# Minibinder design against a cyanobacterial nucleotidyltransferase

The target was a nucleotidyltransferase from Cyanobacteriota.

Target sequence: MKIDELLHEKREKILQIAQKHGAYNVRIFDLGVQDKPQLDEEVDFLVNLEPERSLLDQGGLLMELRDLLGCEVYVFTEAGLQEDYRDRVLKEAIPV

Starting binder: SPAEEREKLKKFLLLNKLTNLIAVMTYKLKKFLGEDDPEIAERIAQEIRDGGEEALEVIAKLYKMKLTEEDRALIEEYKKLHDEIIEEVKRNQ

The predicted pose of the binder on its target:
């Protein structure tokens, strides 16, 4: 199954898992700079976390999304983006 | 230059992915140890951030008592990303 089709099929569950961990505004992005992107299936999520949420929520969210999707997943937060790269990530991000 | 910009973006992504794996390792250690104390969780995360590869060895020692294949895969993934950052630094020297 192609990753785009998998994300579409699992969209509701992705959003439910995100909400469980206090994540909202769930997006994906691809900056196109990996050396061998065609060999690895990977989904990079960009989210906002509610103010009371912590590193534990980010780690738990990543693990549940990996279990759901069966591929490499990373979870980035807007607050955690370095200023120099924030605009580039936000420009490339697409809602789930 | 475009090539320099690309390398900076690669480094940015690699560093943030390492932070992601630190978050996962902290979460798993908290659950493994049964600790709900946020102060302990933060100290574990700080040790991983500050120690890099050495902190990973401490985590692996703690995990040896009940390591799963998933735990071993996570440690391997961290080492791969760390090695990638080291190669990126060498490439820019």
């Amino acid at each position: 199954m192609k990753i785009d089709e998998l994300l579409h099929e699992k969209r509701e569950k992705i959003l439910q898992i995100a909400q469980k961990h206090g994540a909202y505004n769930v997006r994906i992005f691809d900056l196109g700079v990996q050396d061998k992107p065609q060999l690895d299936e990977e989904v990079d999520f960009l989210v906002n976390l509610e103010p009371e949420r912590s590193l534990l929520d980010q780690g738990g969210l990543l693990m549940e999304l990996r279990d759901l999707l069966g591929c490499e997943v990373y979870v980035f937060t807007e607050a955690g983006l370095q200023e120099d790269y924030r605009d580039r990530v936000l420009k490339e991000a697409i809602p789930v | 230059s475009p090539a320099e910009e690309r390398e900076k973006l690669k480094k940015f992504l690699l560093l943030n992915k390492l932070t992601n794996l630190i978050a996962v390792m902290t979460y798993k250690l908290k659950k493994f140890l049964g600790e709900d104390d946020p102060e302990i969780a933060e100290r574990i995360a700080q040790e991983i951030r500050d120690g890099g590869e050495e902190a990973l060895e401490v985590i692996a020692k703690l995990y040896k008592m009940k390591l799963t294949e998933e735990d071993r895969a996570l440690i391997e993934e961290y080492k791969k990303l760390h090695d990638e950052i080291i190669e990126e630094v060498k490439r820019n020297q």

All structures and binding effects were computed rather than measured, and they may be mistaken.

## Helix 1 along the target surface

Step 1 made R6V/N20Y/Y27V/K30W in the starting binder. R6 and N20 had hydrogen-bonded to the target backbone at G32/V33 and V75, respectively, while Y27 and K30 lay against target L56. Introducing these replacements was predicted to lower binding sharply. No reliable complex emerged, so the loss could not be traced to any one of them.

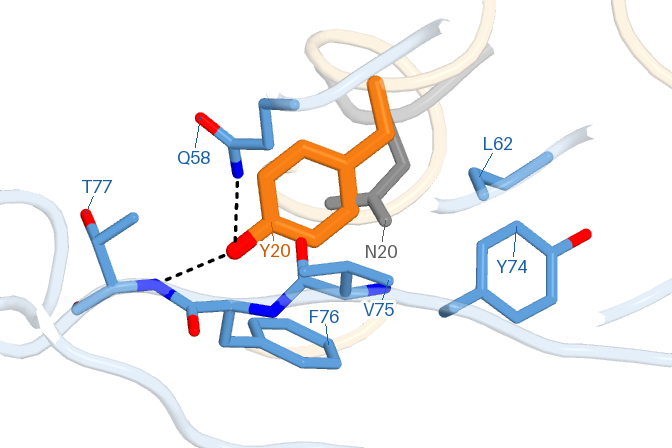
N20Y near target L62, Y74, V75 and F76, with the old side chain gray, the new one orange and target residues blue. The close-ups each come from a single predicted structure, whose polar contacts are dashed; some don't hold up in repeat predictions, and the text doesn't count them.

Step 2 made E5F/L9Y/K10L/K17L, again in the starting binder. E5 had grazed target R88, L9 had rested on V33, Y85 and R88, and K10 and K17 had formed salt bridges with D35 and E42. Predicted binding deteriorated greatly. The binder could not be placed with confidence, leaving the cause unresolved.

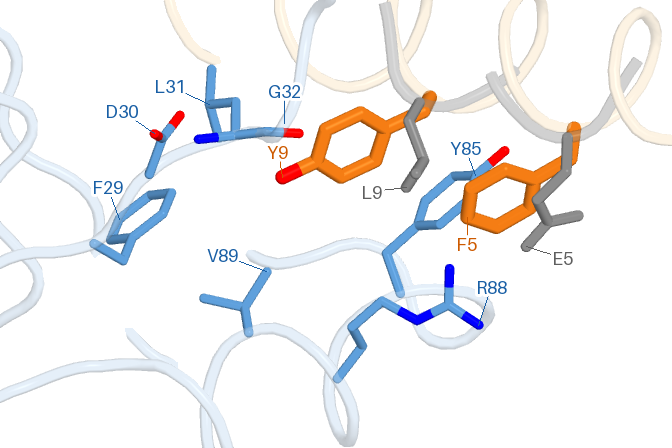
L9Y and E5F near target L31, Y85, R88 and V89.

## The helical patch around target L56 and M63

Step 3 made R6Q/V24S/T26I/E70S. Binder R6 had bonded to the target's G32/V33 backbone, V24 had contacted G59, L62 and M63, T26 had brushed L56, and E70 had sat near the like-charged D67. The predicted verdict was improved binding, and this design became the current lead. I26 packed against target L55 and L56, S24 kept M63, and Q6 kept only its packing on V33. Added nonpolar contact and reduced repulsion may have outweighed the lost polar bonds, including those of binder E77.

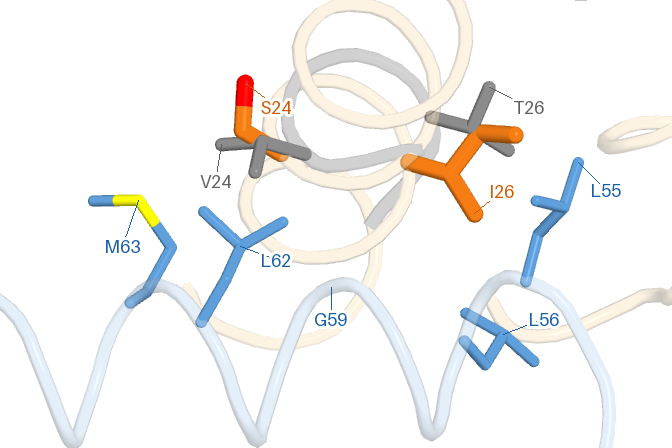
V24S and T26I near target L55, L56, G59, L62 and M63.

Step 4 reversed one replacement with S24V, at a serine that touched target M63. Introducing valine was predicted to lower binding. Although it regained contact with target L62, its branched side chain perhaps fitted less well so close to the target helix. The current lead kept serine.

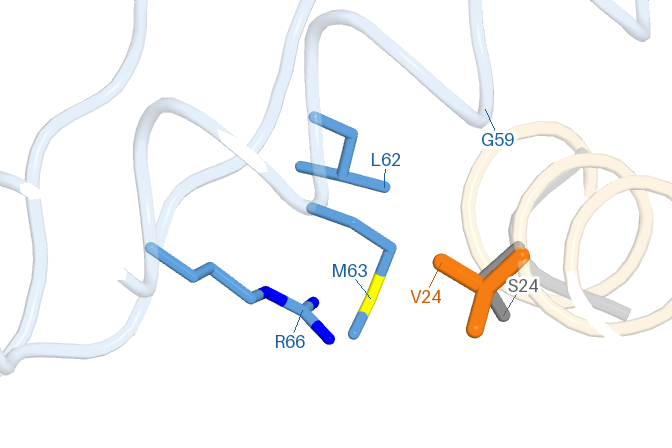
S24V near target G59, L62, M63 and R66.

Step 5 made K30H/Y78K. Binder K30 had lain against target L56, and Y78 had no stable target contact. Relative to the current lead, predicted binding improved, and both replacements were carried forward. H30 stayed on L56, and K78 remained clear of the target. Binder L9 and Y27 gained contacts with target L31 and L56, and K10 regained its salt bridge to D35. This suggested better seating of helix 1, though the two replacements were not separated.

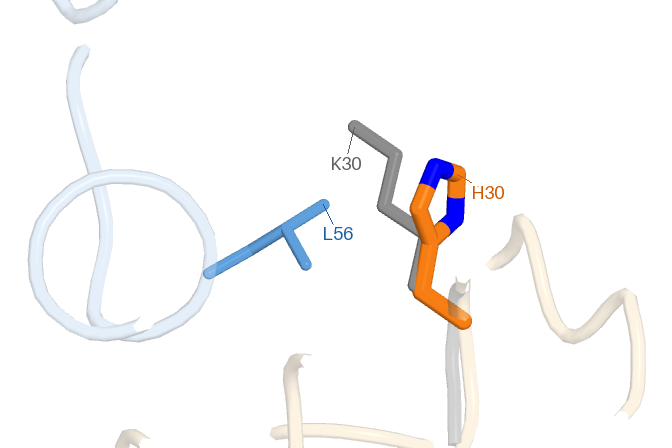
K30H beside target L56.

## Polar positions and the supporting helices

Step 6 made Q6K/K10E. Binder Q6 had only skimmed target V33, whereas K10 had contacted V33 and paired with D35. The predicted verdict was reduced binding. Both new residues stayed near V33, but the salt bridge disappeared. Placing an acid near target D35 was a plausible cause.

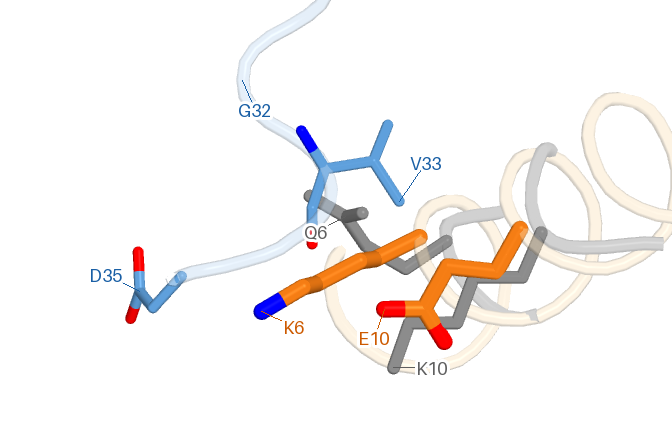
K10E and Q6K near target G32, V33 and D35.

Step 7 made N16T/S70D. Binder N16 had rested on target F76, and S70 had hydrogen-bonded to E72. Introducing the pair was predicted to lower binding. T16 still touched F76, but D70 lost the hydrogen bond, and binder K10 lost its salt bridge. Position 70 lay near target acids, so restoring a negative charge there may have been unfavorable.

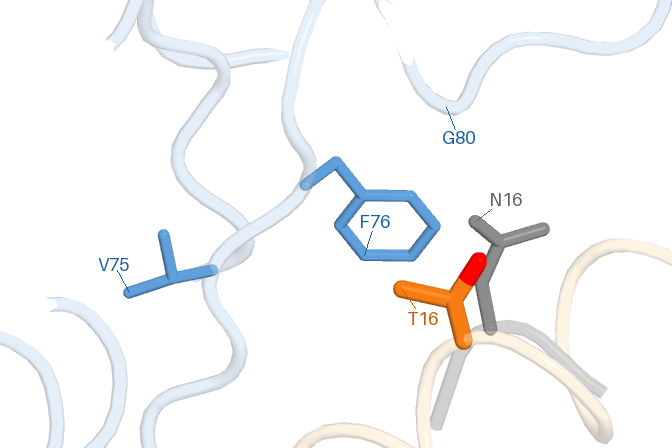
N16T near target V75, F76 and G80.

Step 8 made Y63R in binder helix 2, where the tyrosine had no lasting contact with the target. Predicted binding improved greatly, and the design became the current lead. R63 did not engage the target either. Elsewhere, binder E5 gained a backbone hydrogen bond to target Y85 and F12 reached L31, while the K10 and K17 salt bridges and the contact of L13 with target F76 were lost. The effect was presumably indirect, and the contacts did not explain its size.

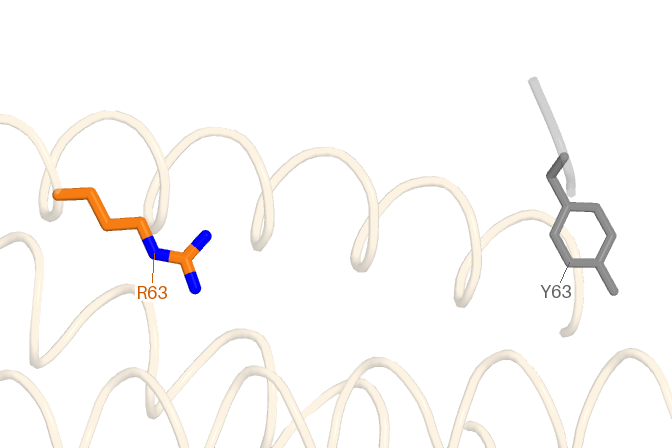
Y63R, with the old binder laid onto the new pose and no target residue close enough to draw.

## The leucine pair and the aromatic patch

Step 9 made L13E/K17L/A23S/H30I. Binder L13 had grazed target F76, while K17, A23 and H30 had contacted Y74, Q58 and L56, respectively. The predicted verdict was greatly reduced binding. L17 and I30 kept their partners, E13 lay against target V33, S23 made only glancing contacts, and binder F12 lost target V89. Polar groups at 13 and 23 may have been costly to bury, but neither was tested alone.

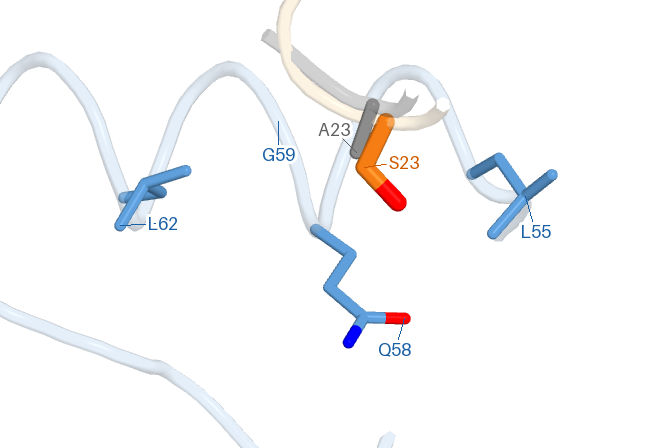
A23S near target L55, Q58, G59 and L62.

Step 10 made I26A/L81Y. Binder I26 had covered target L55 and L56, and binder L81 had just reached L55. Introducing these replacements was predicted to lower binding. Y81 packed against L55, but A26 barely reached L56, and binder L9 lost its backbone hydrogen bond to target Y85. Alanine was probably too short to cover the leucine pair.

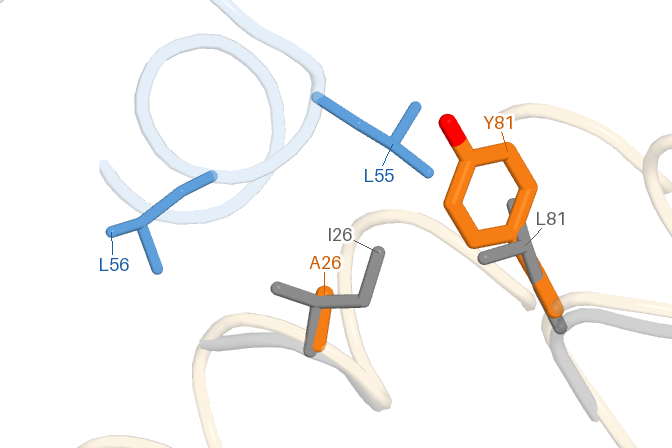
I26A and L81Y near target L55 and L56.

Step 11 made F12V/I26L. Binder F12 had nestled among target L31, F76, L81, Q82, Y85 and V89, and I26 had lain on L55 and L56. Predicted binding remained about the same, and the current lead was retained. L26 preserved the leucine contacts, whereas V12 kept only Q82 and Y85. A new salt bridge from binder E5 to target R88 and a hydrogen bond from Q6 to the Q34 backbone may have compensated.

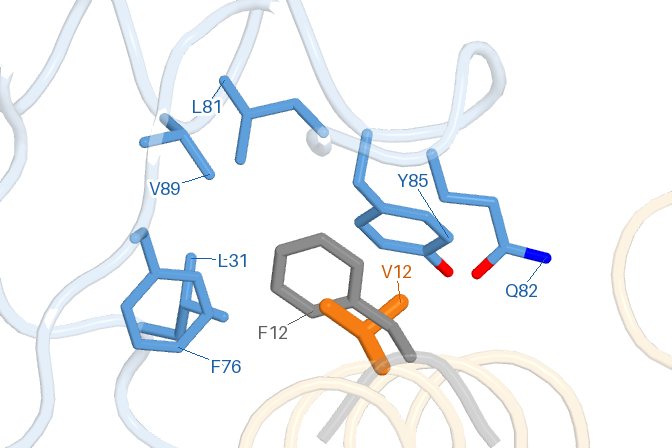
F12V near target L31, F76, L81, Q82, Y85 and V89.

Step 12 made E5D/N16D/I22F/H30F. Binder E5 had formed a backbone hydrogen bond to target Y85, N16 and H30 had contacted F76 and L56, and I22 had brushed L55. The predicted verdict was much weaker binding. The pose shifted: D16 hydrogen-bonded to Y85 and F30 stayed on L56, but D5 and F22 lost contact, and binder F12 left target L31 and F76. A charge against the F76 ring may have helped displace the helix.

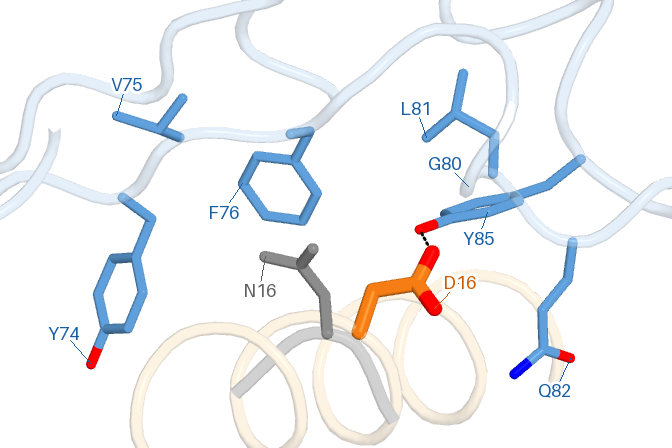
N16D near target F76, L81, Q82 and Y85.

Step 13 made I26V/H82R. Binder I26 had contacted target L55 and L56, while H82 had no stable partner on the target. Introducing the pair was predicted to leave binding essentially intact, and it was not adopted. V26 reached both leucines, and R82 stayed out of contact. Like isoleucine and leucine, valine apparently offered enough nonpolar surface.

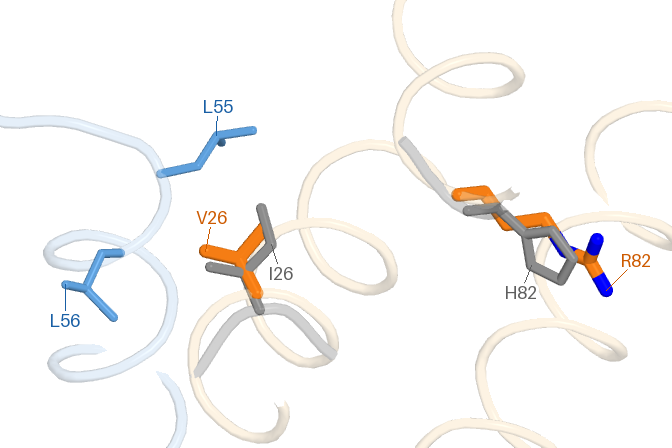
I26V and H82R near target L55 and L56.

Step 14 made E5R, at the binder residue with a backbone hydrogen bond to target Y85. Predicted binding was about unchanged, so the current lead stood. R5 kept the bond, and the involvement of the backbone probably explained why a charge reversal was tolerated.

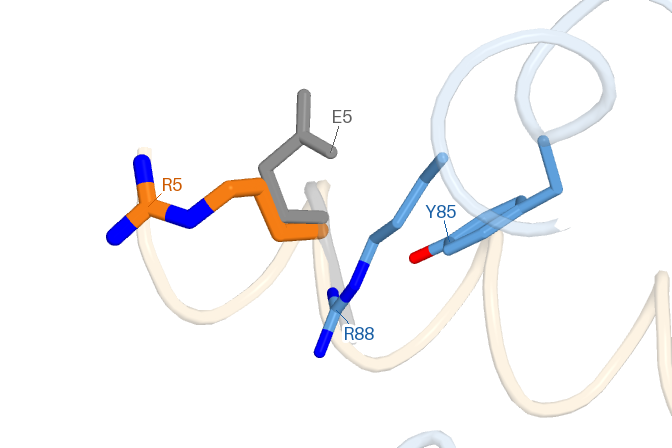
E5R near target Y85 and R88.

## The middle of helix 1

Step 15 made N20F/I22R. Binder N20 had lain against target L62 and Y74 and hydrogen-bonded to the V75 backbone, while I22 had grazed L55. The predicted verdict was greatly reduced binding. F20 extended its packing to V75 and F76 but lost the hydrogen bond, and R22 lay on L55. Binder F12 lost target L81 and V89. As with tyrosine in step 1, a ring at position 20 may have crowded the site and left the target backbone without its polar partner.

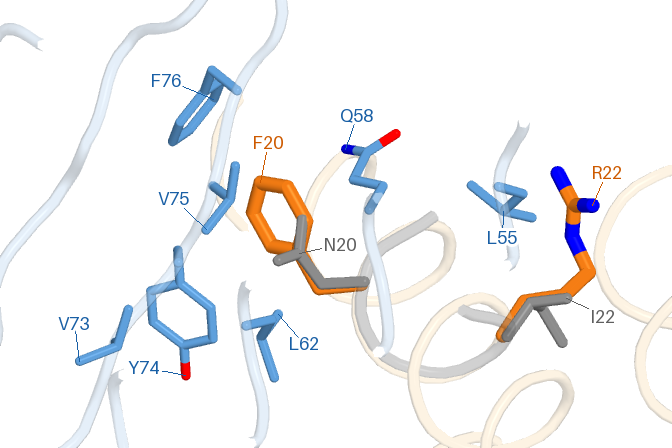
N20F and I22R near target L55, L62, Y74, V75 and F76.

Step 16 made F12Y/L15I/K28S/D71K. Binder F12 had occupied the pocket around target F76 and V89, L15 had brushed Q82, K28 had rested on M63, and D71 had hydrogen-bonded to Q82. Introducing the set was predicted to lower binding. Y12 kept only Q82 and Y85, S28 barely reached M63, and I15 and K71 lost contact. Valine at 12 had shed the same contacts in step 11 without a net penalty, so the other losses or the added hydroxyl may have mattered.

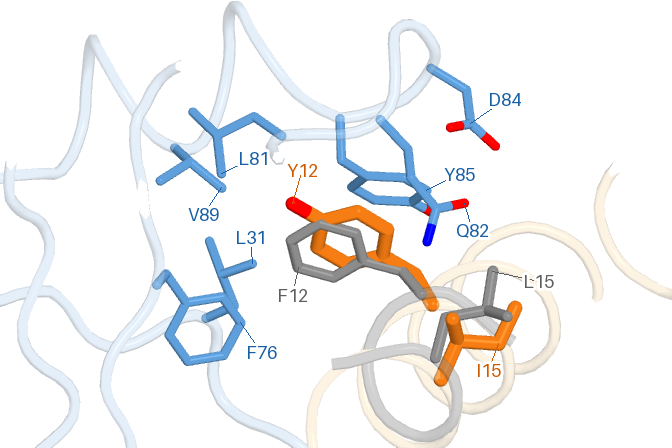
F12Y and L15I near target L31, F76, Q82, Y85 and V89.

Step 17 made F12R/T19S/S24Y/D71G. Binder F12 had filled the same pocket, T19 had skimmed target L55 and Q58, S24 had touched M63, and D71 had bonded to Q82. Predicted binding deteriorated sharply. In a shifted pose, R12 hydrogen-bonded to Q82 without reaching the nonpolar pocket residues, Y24 met L62 and M63, and S19 and G71 made no stable contact. Binder I26 lost target L56. Bulk at 24, already disfavored with valine, and charge at 12 were both plausible causes.

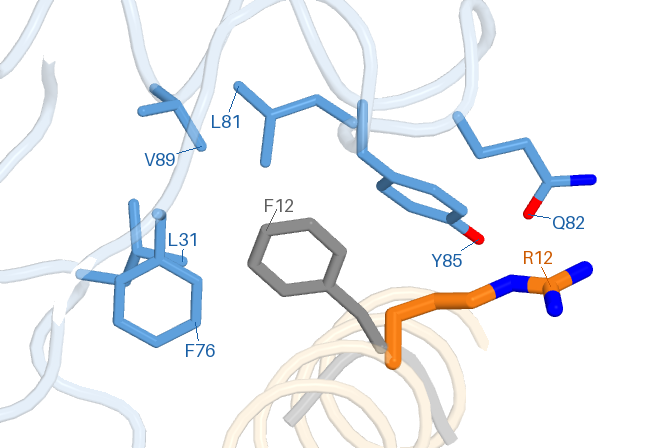
F12R near target L31, F76, L81, Q82, Y85 and V89.

Step 18 made L15F, at a binder leucine that only grazed target Q82. The predicted verdict was greatly reduced binding. F15 packed against Q82 and binder K11 paired with target D84, but L9 lost its backbone bond to Y85 and K17 left Y74. Binder D71 also approached the like-charged target E83. The larger ring probably nudged the binder out of position.

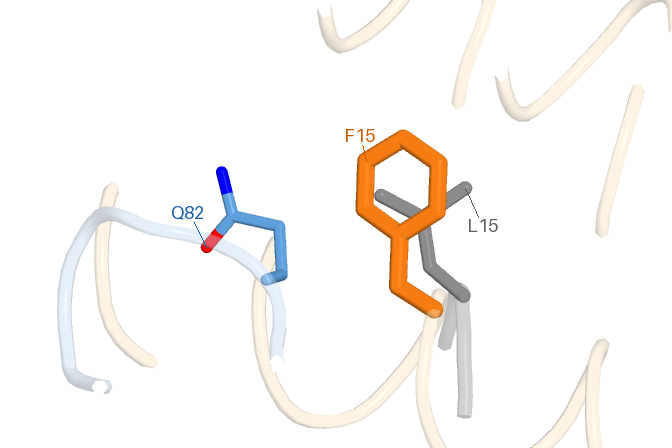
L15F beside target Q82.

Step 19 made A23D, where the binder's alanine had sat against target Q58. Introducing aspartate was predicted to lower binding severely. No dependable pose was obtained. A larger, charged group probably could not be accommodated against the target helix, consistent with the loss that accompanied serine here in step 9.

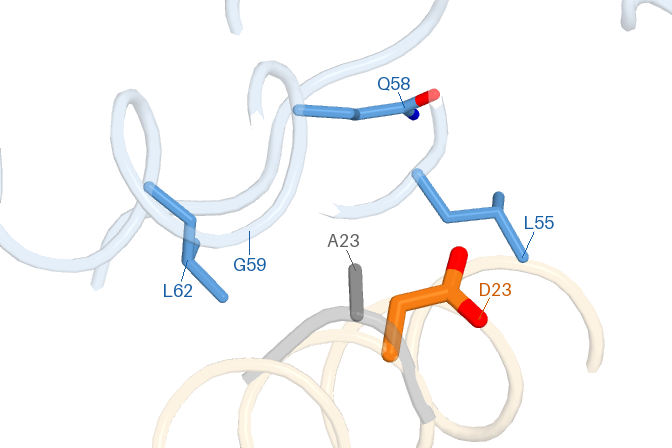
A23D near target L55, Q58, G59 and L62.

## The interface as a whole

The best design was that of step 8, which combined R6Q/V24S/T26I/K30H/Y63R/E70S/Y78K. It had a confidently modelled interface and was predicted to bind far better than the starting binder.

Final binder: SPAEEQEKLKKFLLLNKLTNLIASMIYKLHKFLGEDDPEIAERIAQEIRDGGEEALEVIAKLRKMKLTESDRALIEEKKKLHDEIIEEVKRNQ

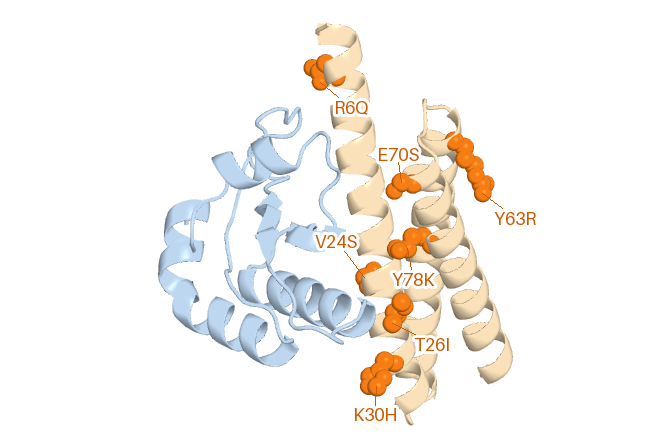
The final complex, with the target pale blue, the binder pale orange and side chains that differ from the start shown as orange spheres.

The predictions favored a binder whose first helix carried most of the interface. They favored small residues facing the target helix, with alanine at 23 against target Q58 and serine at 24 against M63. Position 26 suited isoleucine, leucine or valine over target L55 and L56, with binder Y27, K28 and H30 completing that patch.

Further along, the favored designs kept asparagine at 20 to bond with the target's V75 backbone, and N16 against target F76. Position 12 suited a nonpolar side chain: phenylalanine made the broadest contact, though valine was tolerated alongside I26L. Binder E5 and L9 made backbone hydrogen bonds to target Y85, and D71 bonded to target Q82. Arginine at binder position 63 was strongly favored over tyrosine despite making no stable target contact.

Single replacements argued against aspartate at 23, valine at 24 and phenylalanine at 15. Combined replacements argued less firmly against rings at 20, alanine at 26, polar groups at 12 and acids at 10, 13, 16 or 70. Extra bulk or a new salt bridge did not by itself raise predicted binding, and the predictions generally favored side chains that let helix 1 keep its position.